User: The target is a DUF7718 family protein from Actinomycetes, with this sequence: MSGQTTPEAQYKPPPESACDVQVLPIELTETDRLHIRMAIYRGKIVDFAIMQLSVRDDGEEVHVARIDCCHGTVHRHQYDRRGRDVYERREIVAIPATDGWEVVDAAYAEASETMFNEWEENLRRWRQ

The starting design is an 89-residue minibinder: MTKKEYLLRSFVQFLKNFKKPGMRVLRKVLKFFKKPFTKYMPEEEAEKLTAAVEKFFKTGKGVTHTFEAEGDKYRLTLEKGSAELEKLN

Structure prediction before any mutation:
Amino acid sequence: MSGQTTPEAQYKPPPESACDVQVLPIELTETDRLHIRMAIYRGKIVDFAIMQLSVRDDGEEVHVARIDCCHGTVHRHQYDRRGRDVYERREIVAIPATDGWEVVDAAYAEASETMFNEWEENLRRWRQ
Amino acid sequence: MTKKEYLLRSFVQFLKNFKKPGMRVLRKVLKFFKKPFTKYMPEEEAEKLTAAVEKFFKTGKGVTHTFEAEGDKYRLTLEKGSAELEKLN
Repeated sequence: MSGQTTPEAQYKPPPESACDVQVLPIELTETDRLHIRMAIYRGKIVDFAIMQLSVRDDGEEVHVARIDCCHGTVHRHQYDRRGRDVYERREIVAIPATDGWEVVDAAYAEASETMFNEWEENLRRWRQ
Repeated sequence: MTKKEYLLRSFVQFLKNFKKPGMRVLRKVLKFFKKPFTKYMPEEEAEKLTAAVEKFFKTGKGVTHTFEAEGDKYRLTLEKGSAELEKLN
């Protein structure tokens, strides 16, 4: 009967057990920080999440913004004061199912720069 | 504390916790820091600072590196098992 295989699915990074996972906390101010998590395989970043966090006056830590690459795209979240993602997962770039790690590695460089340069504007948007 | 001081503290904290994940990981992290450093020092100085760190981890030999950022002078001292940043002025 048909020899049809399933179509190629979403990009899947190498298993975490095959990667060096590095977490890099970056303080921006007394109350603001970036939390960078990267998975590195053969010298390339194959998965990442860059999260902007802020500590409120009551000591609660809130999520302000994030760029990550789960679900087959590099995408951006912008949170509001209620924790809702007002960008509704804004796509930056699609990750090819095959050889997608080169797209992810290049996207990490741009994403980390974006978050470091734009964190104050992200916080302003969060406050709105 | 100033934004520069928070960045430098994050850098030193990374160096204190970094234990042989490999030069490939180190290089990715140093590349990240280089760009933010250029907000507080010339690009040439950021290159020298990150190169001094890379040299320490590559050779295993202690390194002392002085640099300036926003008019302040610092000394970074890297030894086996320790990283210290001292403000000189």

How does it sit on the target?

Model: All structures and outcomes here come from a prediction model rather than measurement, so real binding may differ.

The binder uses two helices. The first lies against a target strand, where binder Arg9 forms a salt bridge with target Glu27 and binder Ser10 hydrogen-bonds to that residue's backbone. The second sets Val29, Phe32 and Phe33 against a hydrophobic patch that includes target Leu24 and Ile26. It also reaches a helical stretch of the target, from Asp105 to Asn117.

User: What happens with the binder replacements Lys3Arg and Lys35Phe?

Model: The predicted effect is positive, and this variant becomes the baseline. In the first helix, Arg3 keeps the salt bridge to target Glu120 and adds packing against target Trp119. In the second, Phe35 gives up lysine's salt bridge to target Glu113 but lies against target Glu113, Phe116 and Asn117. Both new side chains offer flat surfaces to aromatic neighbours, which may explain their joint gain.

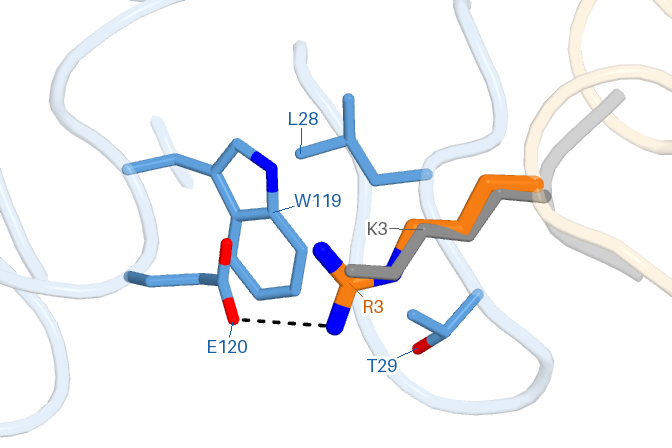
Lys3Arg near target Leu28, Thr29, Trp119 and Glu120, with the old side chain gray, the new one orange and target residues blue. Here and below, any dashes link polar atoms that lie close in one sampled model; the text counts only contacts that most of the models share.

User: What about Lys31Ser with Phe33Leu?

Model: This variant scores far below the baseline and is dropped. In the second helix, Ser31 loses lysine's faint contact with target Ala109, and Leu33 only grazes target Leu24 and Ile26, where phenylalanine rests firmly. Binder Phe35 also loses target Phe116. The smaller side chains probably leave this face underfilled.

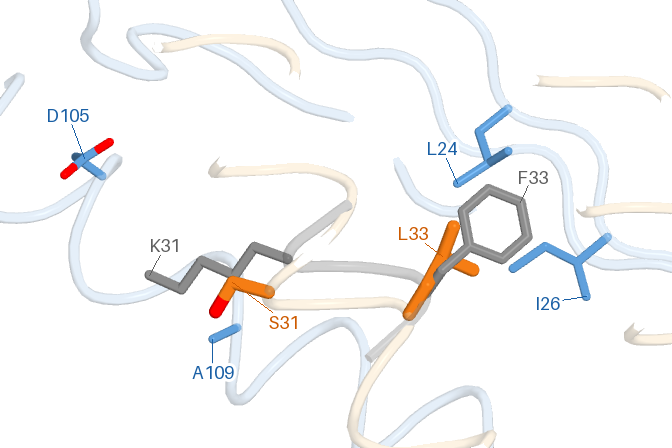
Phe33Leu and Lys31Ser with target Leu24, Ile26, Asp105 and Ala109.

User: And Leu7Phe with Arg24His?

Model: The modelled interface improves, so both replacements join the baseline. In the second helix, Arg24 lies against target Arg42 and Gly43, whereas His24 meets target Lys44 and hydrogen-bonds to target Asp105. Phe7, like leucine, only brushes the target. Binder Phe18 and the backbone of Lys19 now engage target Gln22, although binder Tyr6 loses its hydrogen bond to the backbone of target Glu30. The benefit may come from this wider resettling.

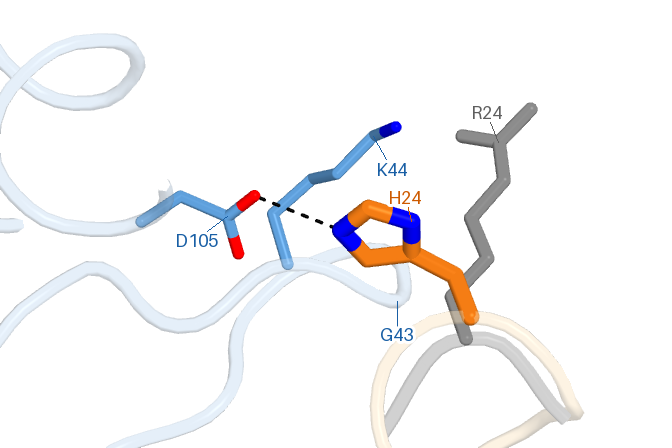
Arg24His near target Gly43, Lys44 and Asp105, with the old binder laid onto the new pose.

User: How do Arg3Tyr and Arg9Lys fare?

Model: The variant is predicted to bind much more weakly, and neither is kept. Tyr3 still touches target Trp119, but a hydrogen bond replaces the salt bridge to target Glu120. Lys9 preserves the salt bridge to target Glu27. Losing the charge at position 3 is a plausible cost, though the replacements are not separated.

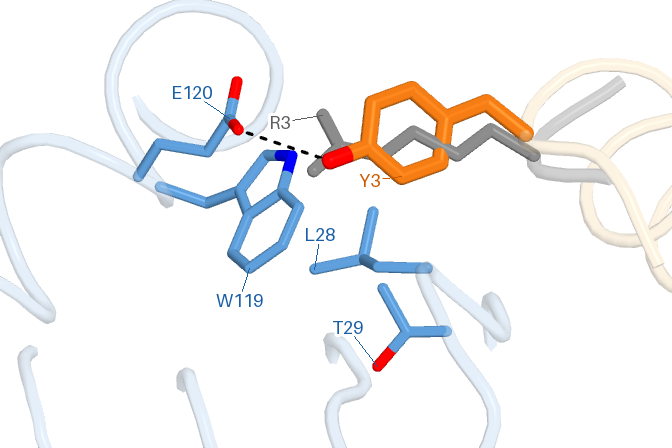
Arg3Tyr beside target Leu28, Thr29, Trp119 and Glu120.

User: What do Phe7Ser and Phe32Tyr do?

Model: The predicted effect is strongly negative, so the baseline stays. The binder cannot be placed reliably, leaving its new contacts unknown. In the baseline, Phe32 nestles against target Ile26, Ile36, Ser112 and Glu113. An added hydroxyl may be hard to accommodate beside the isoleucines, while Ser7 removes hydrophobic bulk from the first helix.

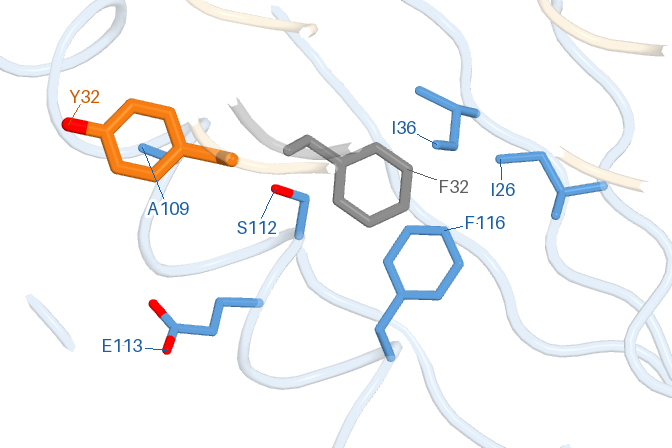
Phe32Tyr among target Ile26, Ile36, Ala109, Ser112, Glu113 and Phe116.

User: Suppose the replacements are His24Arg and Val29Pro?

Model: That variant scores far below the baseline and is discarded. It also lacks a trustworthy placement. In the baseline, His24 hydrogen-bonds to target Asp105, and Val29 covers target Leu24 and Met38. Proline has no backbone amide hydrogen and could distort the second helix, but the arginine may contribute too.

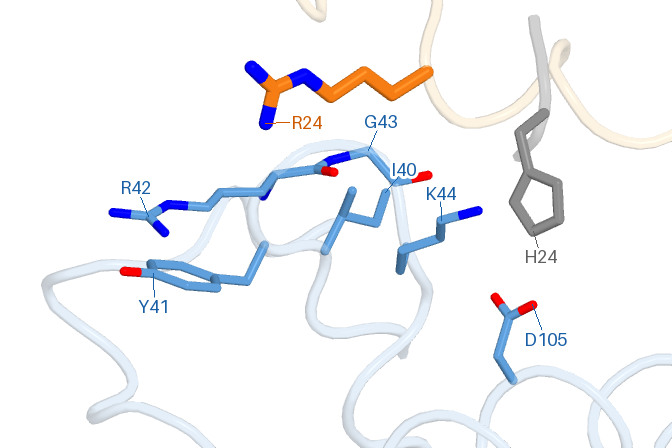
His24Arg near target Arg42, Gly43, Lys44 and Asp105, with the variant laid onto the baseline pose.

User: What about Tyr6Phe and Phe18Trp?

Model: This is expected to be a weaker binder, so both are left behind. Phe6 retains tyrosine's contacts with target Glu27, Thr29 and Glu30. In the loop between the helices, Trp18 keeps target Gln22 but loses target Leu24 and Met38, and binder Lys19 loses its backbone hydrogen bond. The larger ring seems to fit this spot less well.

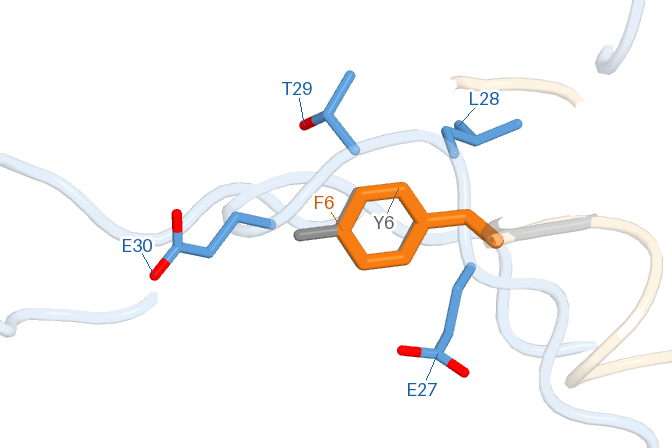
Tyr6Phe alongside target Glu27, Leu28, Thr29 and Glu30.

User: And Arg3Lys with Thr38Ile?

Model: The modelled interface deteriorates, and the baseline stands. Lys3 pairs with target Glu120 but lacks arginine's contact with target Trp119. Position 38, in the second helix, has no lasting target contact either way. This suggests that charge alone is not enough at position 3, although Ile38 could affect the binder's own fold.

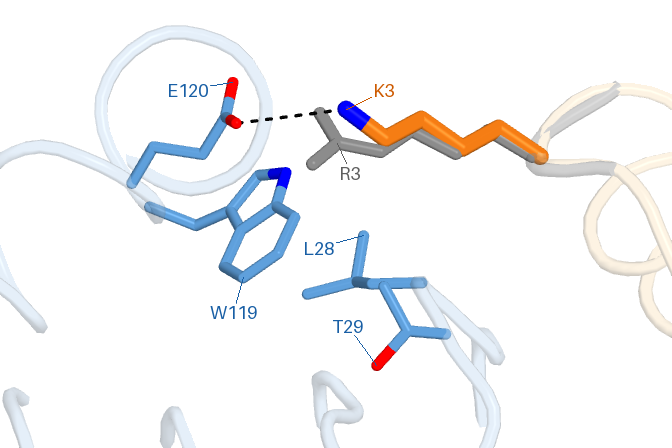
Arg3Lys next to target Leu28, Thr29, Trp119 and Glu120.

User: How does Ser10Lys with Phe18Ile compare?

Model: It scores far below the baseline and is not adopted. No dependable pose emerges, so only the old contacts offer clues. The small Ser10 sits against target Ile26 and bonds to the backbone of target Glu27, where lysine may be too long. Ile18 may also fail to span target Gln22, Leu24 and Met38 as phenylalanine does.

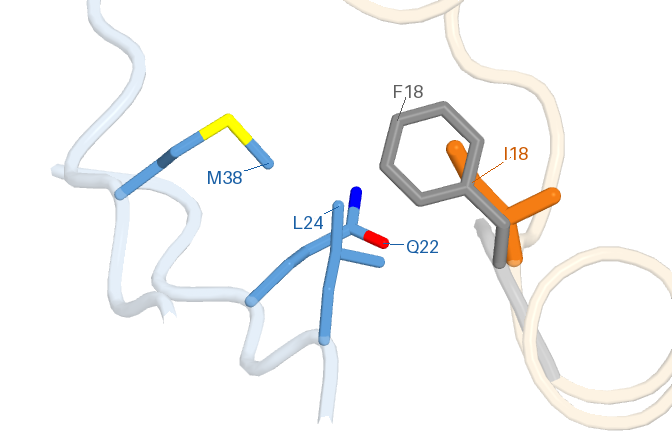
Phe18Ile near target Gln22, Leu24 and Met38, with the variant laid onto the baseline pose.

User: What comes of Pro21Val and Phe35Lys?

Model: The predicted effect is about neutral, and the baseline is unchanged. In the loop, Val21 keeps proline's contact with target Ile40 and adds target Asp20. Lys35 only skims target Glu113, losing the ring's contacts with target Phe116 and Asn117, while binder Phe7 settles against that same Phe116. Gains and losses may cancel, so Phe35 does not appear indispensable.

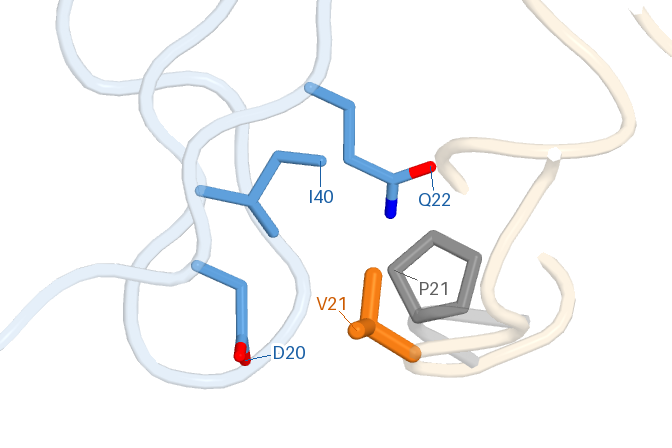
Pro21Val with target Asp20, Gln22 and Ile40.

User: What about Arg3Met and Arg9His?

Model: The variant is expected to be a much weaker binder and is set aside. Met3 still leans on target Trp119 but cannot form a salt bridge with target Glu120. His9 has a hydrogen bond to target Glu27 in place of a salt bridge. These acidic residues probably favor positively charged partners on the first helix.

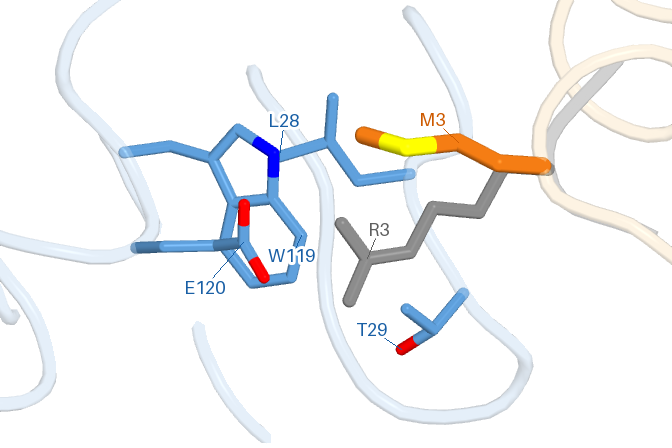
Arg3Met beside target Leu28, Thr29, Trp119 and Glu120.

User: And Phe18Tyr together with Lys31Phe?

Model: The modelled interface deteriorates sharply, so neither carries forward. Tyr18 loses target Leu24 and Met38 and hardly reaches target Gln22. The hydrogen bonds from binder Lys19 and His24 disappear as well. Phe31 contacts target Ala109 just as lysine does. As with tryptophan, enlarging residue 18 may unsettle the loop, though losing the charge at position 31 could also matter.

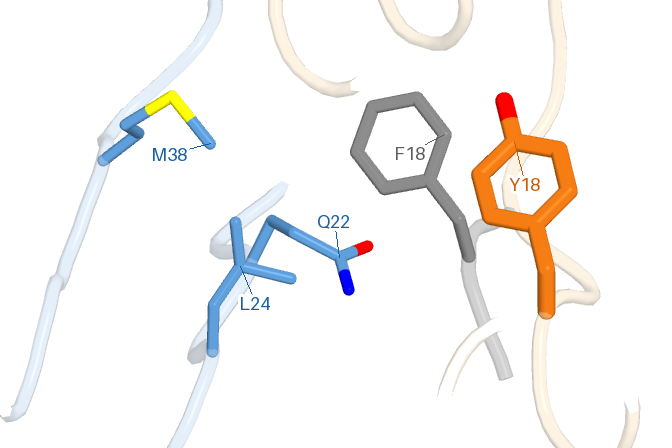
Phe18Tyr facing target Gln22, Leu24 and Met38.

User: What is the result of Arg3His and Val29Ile?

Model: The variant is predicted to bind more weakly, and the baseline remains. His3 touches target Thr29 instead of target Trp119 and Glu120, presumably because it lacks arginine's reach and charge. Ile29 keeps target Met38 but loses target Leu24, so its extra carbon brings no evident packing benefit.

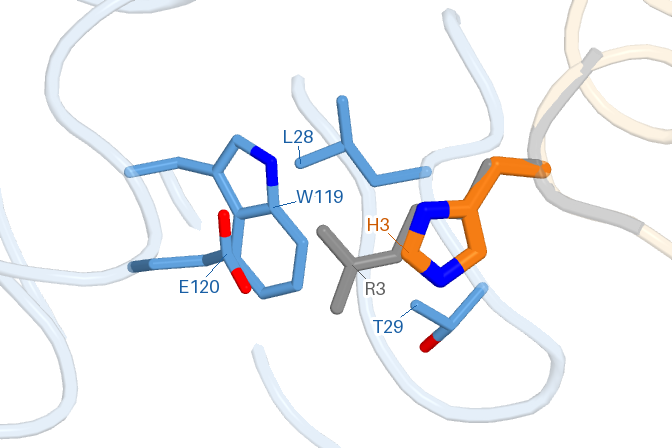
Arg3His near target Leu28, Thr29, Trp119 and Glu120.

User: How about His24Arg paired with Pro36Lys?

Model: The predicted effect is strongly negative, and both are dropped. Arg24 forms a salt bridge with target Asp105 and a hydrogen bond to the backbone of target Gly43, but both it and binder Val25 lose packing against target Lys44. In the second helix, Lys36 meets target Phe116 as proline does. These contacts do not clearly explain so large a decline.

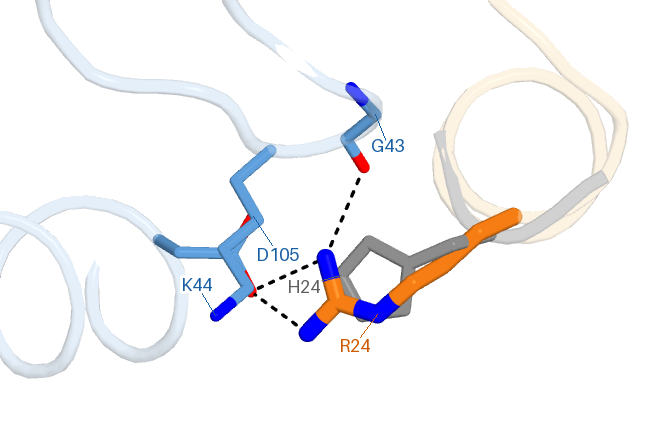
His24Arg with target Gly43, Lys44 and Asp105.

User: What do Phe32His and Pro36Tyr give?

Model: This variant scores below the baseline and is not kept. His32 hydrogen-bonds to target Ser112 and touches target Phe116, but leaves target Ile26 and Ile36. Tyr36 maintains the contact with target Phe116. A new polar bond probably does not repay the lost hydrophobic packing.

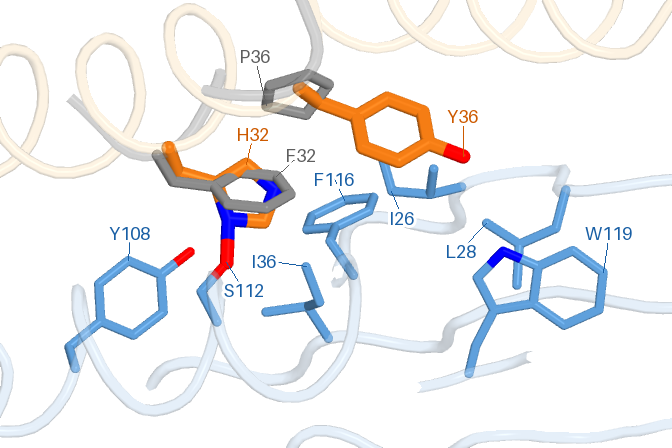
Phe32His and Pro36Tyr among target Ile26, Ile36, Ser112, Phe116 and neighbouring residues.

User: And Pro36Ala with Lys61Glu?

Model: The variant is predicted to bind more tightly and becomes the baseline. Ala36 keeps proline's contact with target Phe116, while loop position 61 has no stable target contact before or after. Binder Phe7 now rests on target Ile26 and Phe116, and binder Arg3 adds target Thr29. Alanine may allow a more regular second helix, but an indirect contribution from Glu61 cannot be excluded.

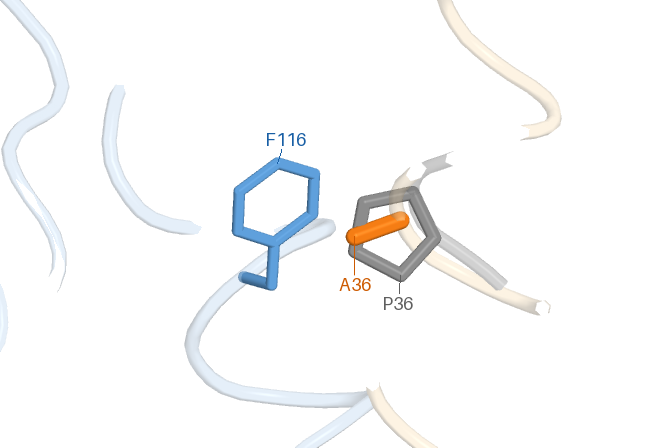
Pro36Ala against target Phe116.

User: Which design is best overall?

Model: That last variant, which scores far above the start. It carries Lys3Arg, Leu7Phe, Arg24His, Lys35Phe, Pro36Ala and Lys61Glu, and its interface is predicted with confidence.

Its sequence is: MTRKEYFLRSFVQFLKNFKKPGMHVLRKVLKFFKFAFTKYMPEEEAEKLTAAVEKFFKTGEGVTHTFEAEGDKYRLTLEKGSAELEKLN

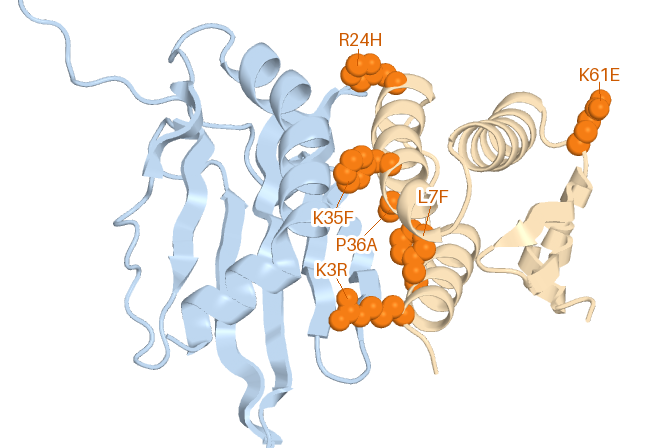
The final complex, with the target pale blue, the binder pale orange and side chains that differ from the start as orange spheres.

User: So what does this target want from a binder?

Model: The replacements come in pairs, so preferences at single positions are inferences. The predictions favor a hydrophobic centre, with binder Phe7, Phe14, Val29, Phe32 and Phe33 covering target Leu24, Ile26, Ile36, Met38 and Phe116. Beside target Phe116, they favor a small Ala36, with Phe35 a suitable but apparently replaceable neighbour. In the binder's loop, phenylalanine fares best at position 18.

Around that centre, they favor matched polar partners. Binder Arg3 serves both target Glu120 and Trp119, binder Arg9 and Ser10 hold the side chain and backbone of target Glu27, and binder His24 and Lys28 engage target Asp105.

On the binder, the predictions argue against replacing Arg3 or Arg9, lengthening residue 10, restoring Arg24, putting proline at 29, using a more polar ring at 32 or shrinking Phe33. An added hydrogen bond or salt bridge is no assurance of tighter predicted binding when packing is lost alongside it.